# Side-chain substitutions in a minibinder against ATP:cob(I)alamin adenosyltransferase

The target was ATP:cob(I)alamin adenosyltransferase from Pseudomonadota.

Target sequence: MHIDTRQFPLVWMSASGASNWESEFNKLLLQGERFVLLTREIPARDKESDNASRKQLALWLKVNRDQLKHVCAGSIVVVGSQAIALPLQAVLGPLSKAFGYPIRAVAERHLDAEISSLLKRRLD

Starting minibinder: MGERERERQRERNRRTGRRHLVRFRRNFRREFGDPDDLGEPNREFARTTVAAAEAAAASLSPAEFDEYERVLFFLLEMYLVAQA

Backbone model:
Amino acid sequence: MHIDTRQFPLVWMSASGASNWESEFNKLLLQGERFVLLTREIPARDKESDNASRKQLALWLKVNRDQLKHVCAGSIVVVGSQAIALPLQAVLGPLSKAFGYPIRAVAERHLDAEISSLLKRRLD
Amino acid sequence: MGERERERQRERNRRTGRRHLVRFRRNFRREFGDPDDLGEPNREFARTTVAAAEAAAASLSPAEFDEYERVLFFLLEMYLVAQA
């Protein structure tokens, strides 16, 4: 698990690599500036090492939910096509409600528009 | 000869789609249990999710369905932790 903040306010999460990602995430929460979480390249779930990392991420997101609601403008999973994104809607609504911010899935060609939409969500 | 090749391709696609749906149902039961054994609201969520996956298996290519399944189970794990 690794996070990349070099394109802040875009924060990329990757399941590959080993890092102190919780410390880096905690620094983002302390900074207090709004950001968008982005995920690409989700590994196959049958790999043992990736299972532990996914559970640690899920727990961190739950524990920090109240702080994330104030700084996370939303989360986007980038998928290979919009045809994949459509059936994911059955999960995205309940998940967004559970965490308190938008969680969306889009194809790459729609990513920039979705990022822009999320970043202006409370500044109409 | 084109028609016979197209029919063989359609049969291969149907066979692959059936295998992917069987795999999906097995994996879903492993992670969530039988939808009929869940209490609400998780029962309705699970039934809706399985119905959406069945529709996706009918419309997505095998490769697209493989990605759909990976992303779906990633999101479902987040949901389960959030509900615990």

All structures and binding changes were computed rather than measured, and reflect how a structure prediction model rated each variant's interface.

## Step 1: R30E

R30, in the binder's first helix, lay near the like-charged R45 of the target and was changed to glutamate. Predicted binding stayed about the same, and the starting design remained the current lead. E30 found no stable partner, which suggests that charge at this position mattered little.

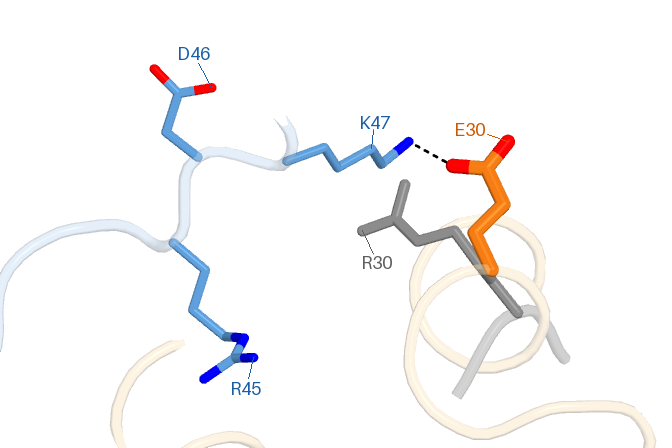
R30E with target R45, D46 and K47, showing the old side chain in gray, the new one in orange and target residues in blue. In every panel, a dashed line is a polar contact in that particular model; the text follows the consensus of the predictions, so the two can differ.

## Step 2: A52L/E67H

Leucine replaced A52 in the second helix, which grazed target P87 and A90. Histidine replaced E67 in the third, which lay against target V79 and I84 and hydrogen-bonded to the G80 backbone. The pair was predicted to bind worse and was dropped. L52 reached A90, while H67 kept the nonpolar contacts but lost the hydrogen bond. That loss is a plausible cause, although neither substitution was tested alone.

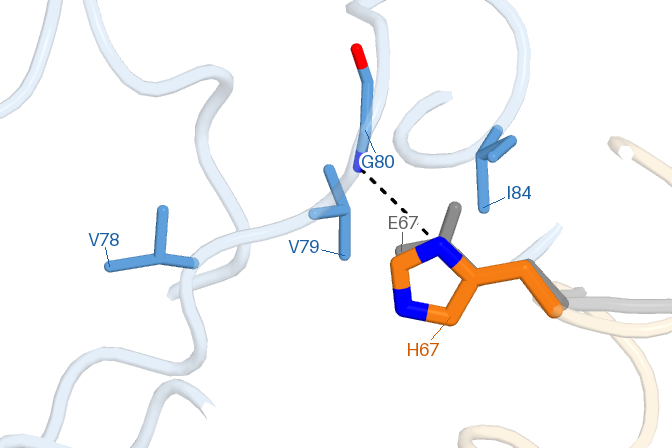
E67H with target V78, V79, G80 and I84.

## Step 3: L72M

L72, in the third helix, rested against target L88 and V91 and became methionine. The modelled interaction was essentially unchanged, so leucine stayed. M72 touched the same residues, as might be expected of a flexible, nonpolar side chain of similar volume.

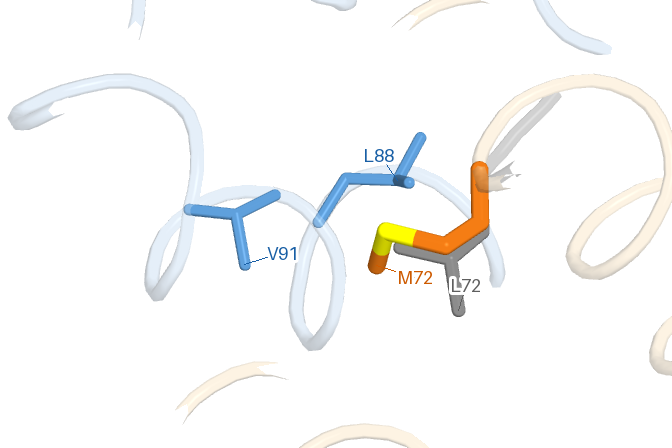
L72M beside target L88 and V91.

## Step 4: T48Y/M78W

Tyrosine replaced T48, a second-helix residue that only brushed target A90, and tryptophan replaced M78, which met target L61 and F99 from the third helix. The variant came out level in the prediction and was not kept. Y48 contacted target A90 and V91 and hydrogen-bonded to the A90 backbone, while W78 spread across M13, L57, A58, L61 and F99. Binder V71, L72 and F74 each gave up contact, so the larger rings may have traded one fit for another.

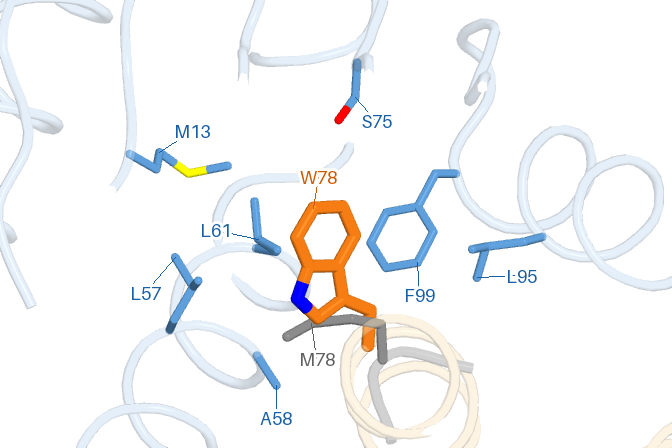
M78W among target M13, L57, A58, L61 and F99.

## Step 5: E31Y

E31, in the first helix, formed a salt bridge with target R45 and was exchanged for tyrosine. Predicted binding hardly moved, and glutamate was retained. Y31 lay against the arginine, which now paired with binder E77, perhaps compensating for the lost bridge.

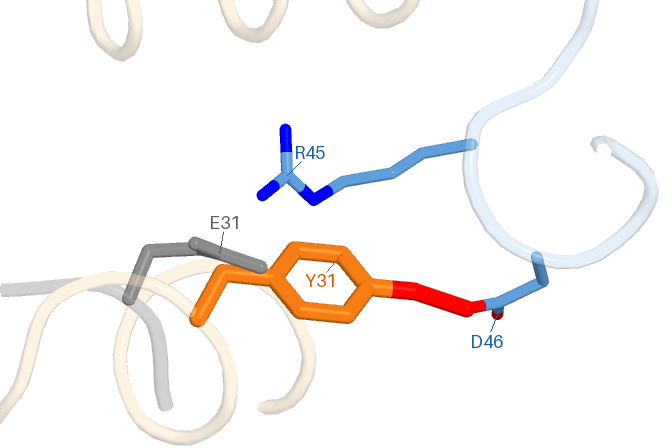
E31Y near target R45 and D46.

## Step 6: A82Q/Q83M

At the end of the third helix, A82 touched target F99 and Q83 scarcely reached target A98. They became glutamine and methionine, respectively. This variant was predicted to bind better and became the current lead. Q82 extended to target K62 and A98 as well as F99, whereas M83 remained marginal. Binder E77 also gained a salt bridge to target R45, and binder M78 reached target R54. Glutamine's longer reach may have contributed, but this comparison could not assign the gain to either substitution.

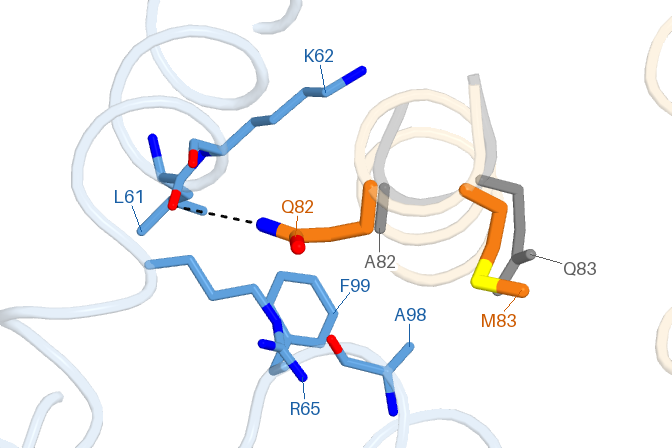
A82Q/Q83M with target L61, K62, R65, A98 and F99.

## Step 7: R70A

R70, in the third helix, hydrogen-bonded to the backbone of target I42 and touched A44. Trimming it to alanine made little difference to the prediction, and the current lead stood. A70 only skimmed I42, but binder Y68 gained a hydrogen bond to the backbone of target P87, and binder F74 met target P43. Such adjustments may explain why the arginine seemed dispensable.

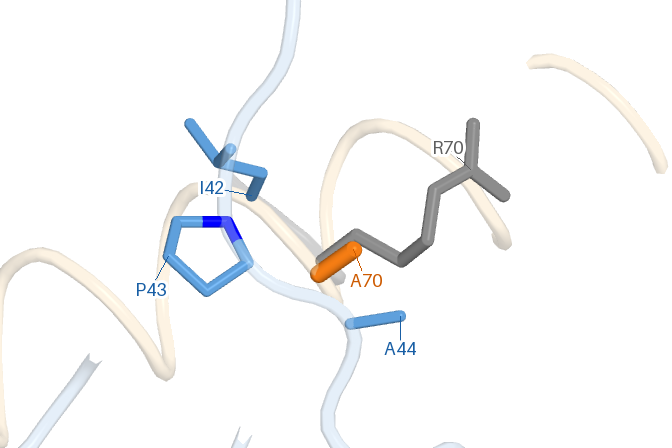
R70A with target I42, P43 and A44.

## Step 8: F73D

The third-helix residue F73, whose ring leaned on target R45, was changed to aspartate. The modelled interaction got weaker, so phenylalanine stayed. D73 nevertheless formed salt bridges with target R45 and R54, and its backbone hydrogen-bonded to R54. A carboxylate is costly to strip of water, and the new pairings may not have repaid that cost and the loss of the ring.

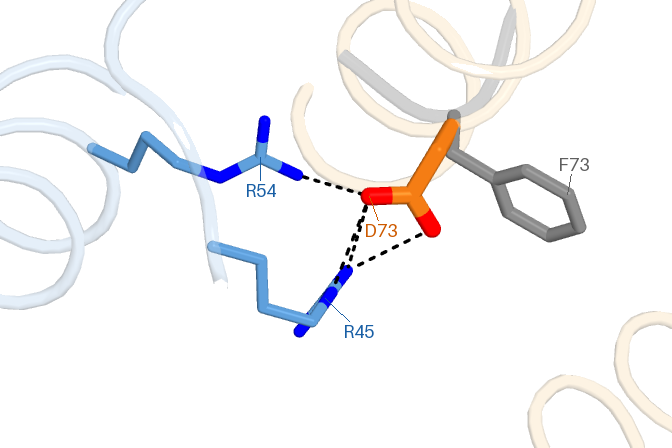
F73D with target R45 and R54.

## Step 9: T48Y

Tyrosine was next placed alone at T48, which had only a glancing contact with target A90. The substitution was expected neither to help nor to hurt and was set aside. Y48 again met target A90 and V91 and hydrogen-bonded to the A90 backbone. The contacts do not explain why these additions brought no predicted benefit.

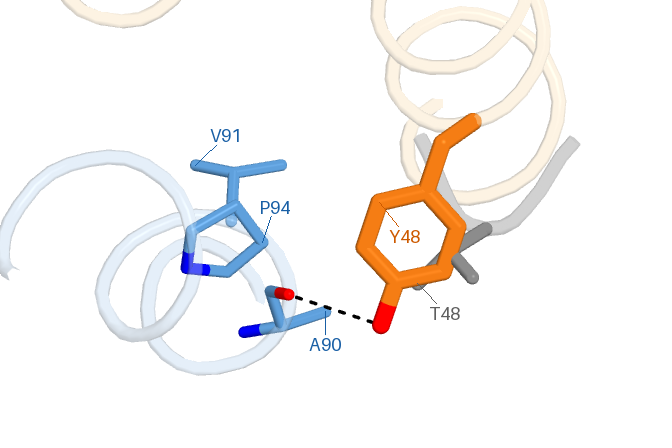
T48Y with target A90, V91 and P94.

## Step 10: T49W/Q82W

Tryptophan replaced both T49, which touched target V91 from the second helix, and Q82, which met target K62, A98 and F99. The variant came out behind in the prediction and was discarded. W49 found no new partner, while W82 added target R65 and backbone-mediated hydrogen bonds with K62 and A98. However, binder F45 lost target V91, and binder L72 lost target L88. Either bulky ring could have disturbed the existing nonpolar fit.

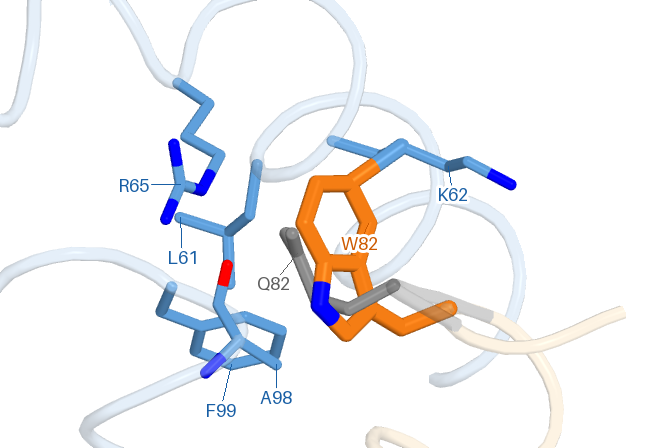
Q82W among target L61, K62, R65, A98 and F99.

## Step 11: E77L

E77, in the third helix, made salt bridges to target R45 and R54 before being changed to leucine. Predicted binding held steady, and the current lead was unchanged. L77 lay against R54, suggesting that contact with the arginine's nonpolar stem could stand in for charge pairing here.

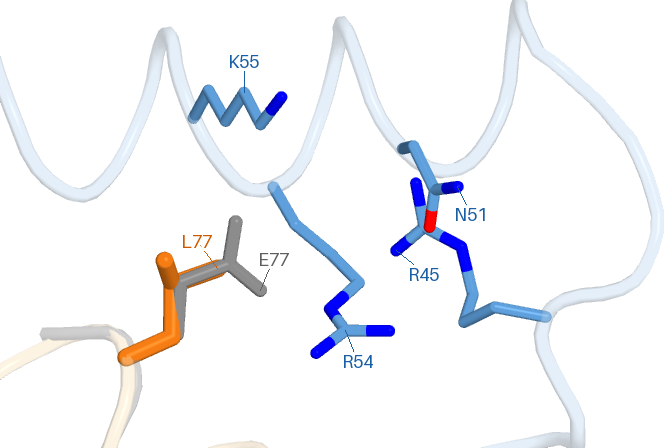
E77L with target R45, N51, R54 and K55.

## Step 12: T48L

T48, still at the edge of target A90, was this time replaced by leucine. The substitution was predicted to boost binding and joined A82Q/Q83M in the current lead. L48 contacted target A90, V91 and P94, and nearby binder F45 reached target L95. Leucine probably suited this nonpolar stretch of helix better than the small, polar threonine or the flat tyrosine, neither of which had engaged P94.

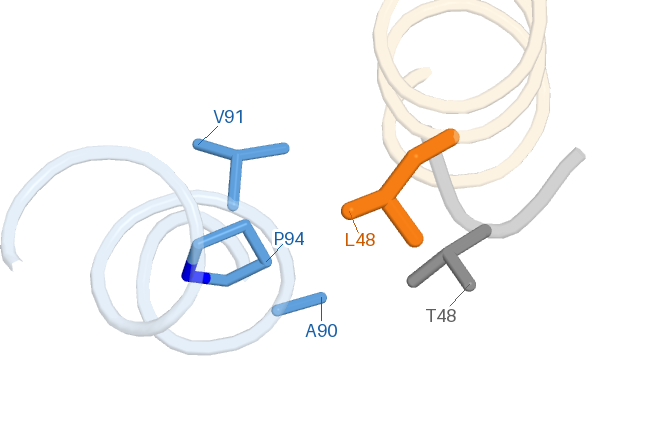
T48L with target A90, V91 and P94.

## Step 13: Q82M

In the current lead, Q82 touched target K62 and F99 and hydrogen-bonded to the A98 backbone. Methionine in its place gave a comparable prediction and was not adopted. M82 lacked the hydrogen bond but contacted target K62, R65, A98 and F99, so that bond appeared inessential.

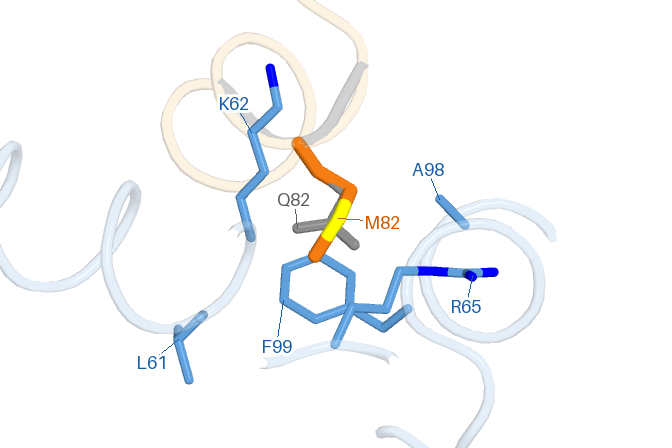
Q82M among target L61, K62, R65, A98 and F99.

## Step 14: A52T/E77D

A52, lightly touching target P87 and V91, became threonine. E77, which paired with target R45 and R54 and also lay along R54, was shortened to aspartate. Together they were expected to hurt binding, and neither was carried forward. T52 remained peripheral, and D77 kept the salt bridges but lost the close packing against R54. That loss would fit the tolerance for leucine at 77, although threonine, a relatively poor helix former, could equally have been responsible.

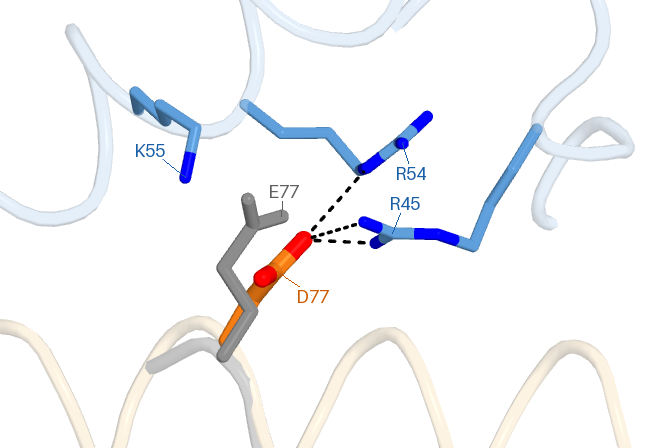
E77D with target R45, R54 and K55.

## Step 15: R70V/Q82Y

Valine replaced R70, which ran along target I42, P43 and A44 and hydrogen-bonded to the I42 backbone. Tyrosine replaced Q82, the neighbor of target K62, A98 and F99. The prediction was a near tie, leaving the current lead in place. V70 still touched I42 and A44 without the hydrogen bond, while Y82 added target L61 and hydrogen bonds to K62 and R65. Gains and losses may have cancelled, or both positions may simply have been permissive.

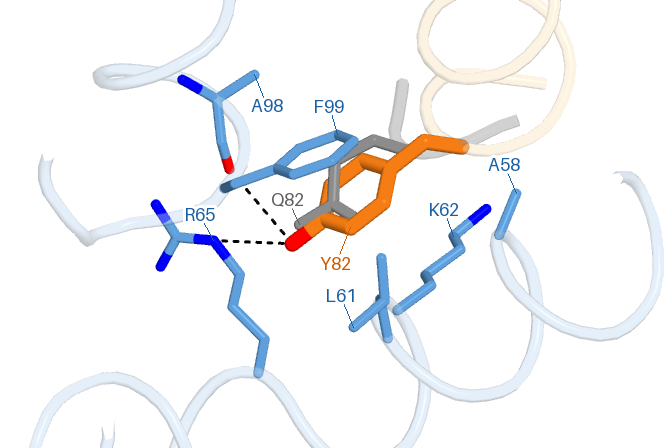
Q82Y among target A58, L61, K62, R65, A98 and F99.

## Step 16: L48I/L60V

L48, lying on target A90, V91 and P94, became isoleucine, and L60, a loop residue touching target A83, became valine. The combination was predicted to diminish binding, so both leucines stayed. V60 retained A83, but I48 no longer reached P94. Branching closer to the backbone may have spoiled the fit at 48, although an effect of V60 cannot be excluded.

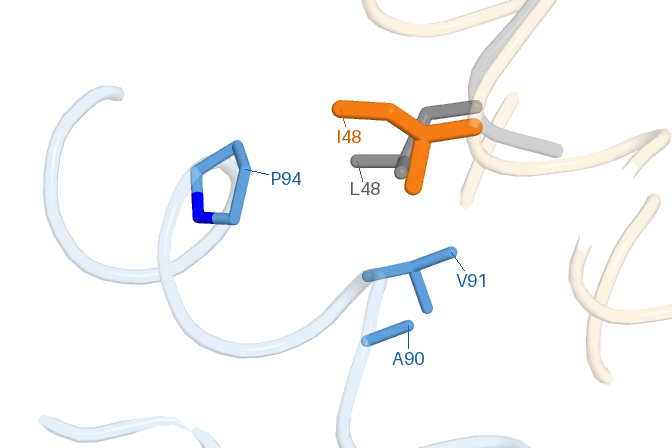
L48I with target A90, V91 and P94.

## Step 17: L72W

L72, seated against target L88 and V91, was enlarged to tryptophan. The modelled interaction got far weaker, and the variant was dropped. W72 kept the same partners, but binder L48 lost target V91 and binder Y68 lost target I84. Since methionine had been tolerated, the rigid indole was probably too large for this space and displaced its neighbors.

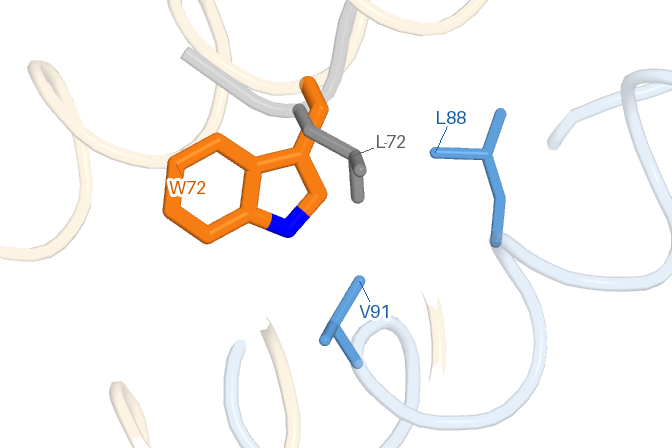
L72W beside target L88 and V91.

## Step 18: Y68L

Y68, in the third helix, contacted target I84, P87 and L88 and was replaced by leucine. The variant came out ahead in the prediction and became the current lead. L68 touched the same residues, so the partners alone do not explain the gain. Binder A52 settled against target P87 and binder F74 against target L57, although binder L48 lost target V91. A smaller, wholly nonpolar side chain may have let the helices sit more snugly.

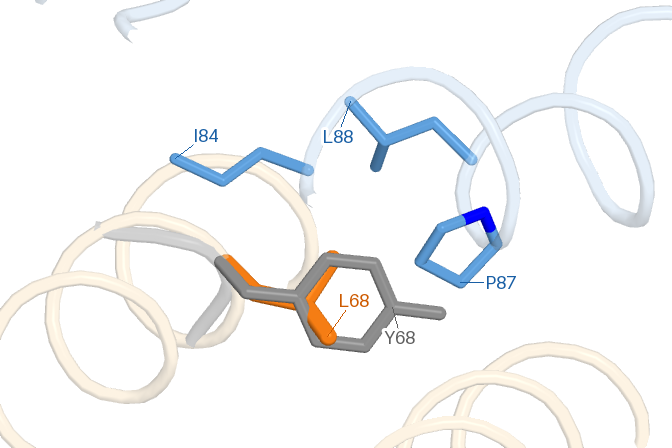
Y68L with target I84, P87 and L88.

## Step 19: Q82A

Q82, which touched target K62, A98 and F99 and hydrogen-bonded to the A98 backbone, was returned to alanine with M83 still present. Predicted binding was much the same, and the current lead kept glutamine. A82 contacted only F99. Glutamine's extra contacts therefore seemed unnecessary in this background, a caution against crediting it alone for the result of A82Q/Q83M.

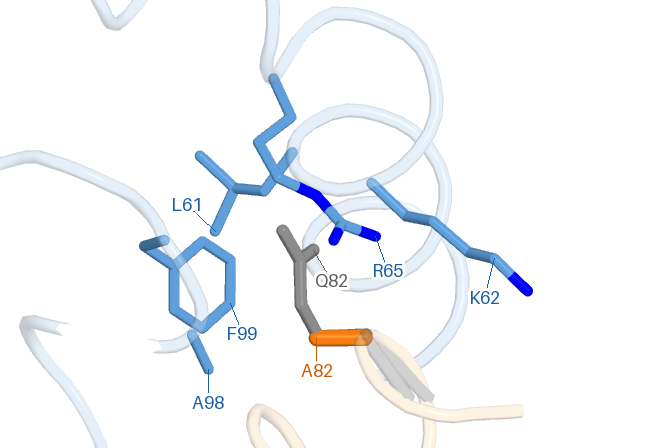
Q82A among target L61, K62, R65, A98 and F99.

## The design with T48L/Y68L/A82Q/Q83M

The best variant overall carried T48L/Y68L/A82Q/Q83M. It was predicted to bind far better than the starting design, and its interface was modelled with confidence.

Final sequence: MGERERERQRERNRRTGRRHLVRFRRNFRREFGDPDDLGEPNREFARLTVAAAEAAAASLSPAEFDELERVLFFLLEMYLVQMA

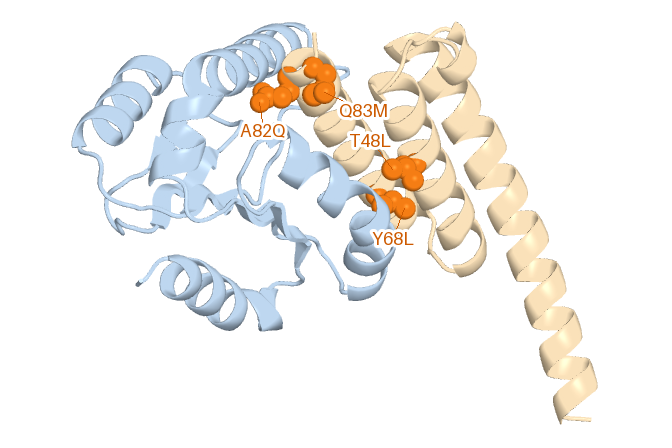
The whole final complex, with the target in pale blue, the binder in pale orange and the side chains that differ from the start as orange spheres.

## What the predictions favor against this target

The predictions favored a largely nonpolar binding face, carried by the binder's third helix. Binder L68, V71 and L72 covered the target helix at I84, P87, L88 and V91, with support from F45, A52 and A56 in the second helix. Further along, binder F74 met target I42, P43, R54 and L57, while binder L75, M78, Y79 and V81 covered target A58, L59, L95, A98 and F99. Many of these positions were never varied, so their importance is inferred from structure alone.

Among the binder positions tested, leucine was preferred at 48 and 68, leucine or methionine suited 72, and phenylalanine fared better than aspartate at 73. Glutamate or leucine served at 77, both lying along target R54. Glutamate at 67, with its hydrogen bond to target G80, seemed worth keeping on less direct evidence. Positions 30, 31, 70 and 82 accepted quite different side chains.

The predictions argued most strongly against tryptophan at 72, and plainly against trading the ring at 73 for a negative charge. They also disfavored A52L/E67H, T49W/Q82W, A52T/E77D and L48I/L60V, though only as pairs. Overall, they favored medium-sized nonpolar side chains facing the target helix from I84 to P94, and gave no consistent reward for extra bulk, hydrogen bonds or salt bridges.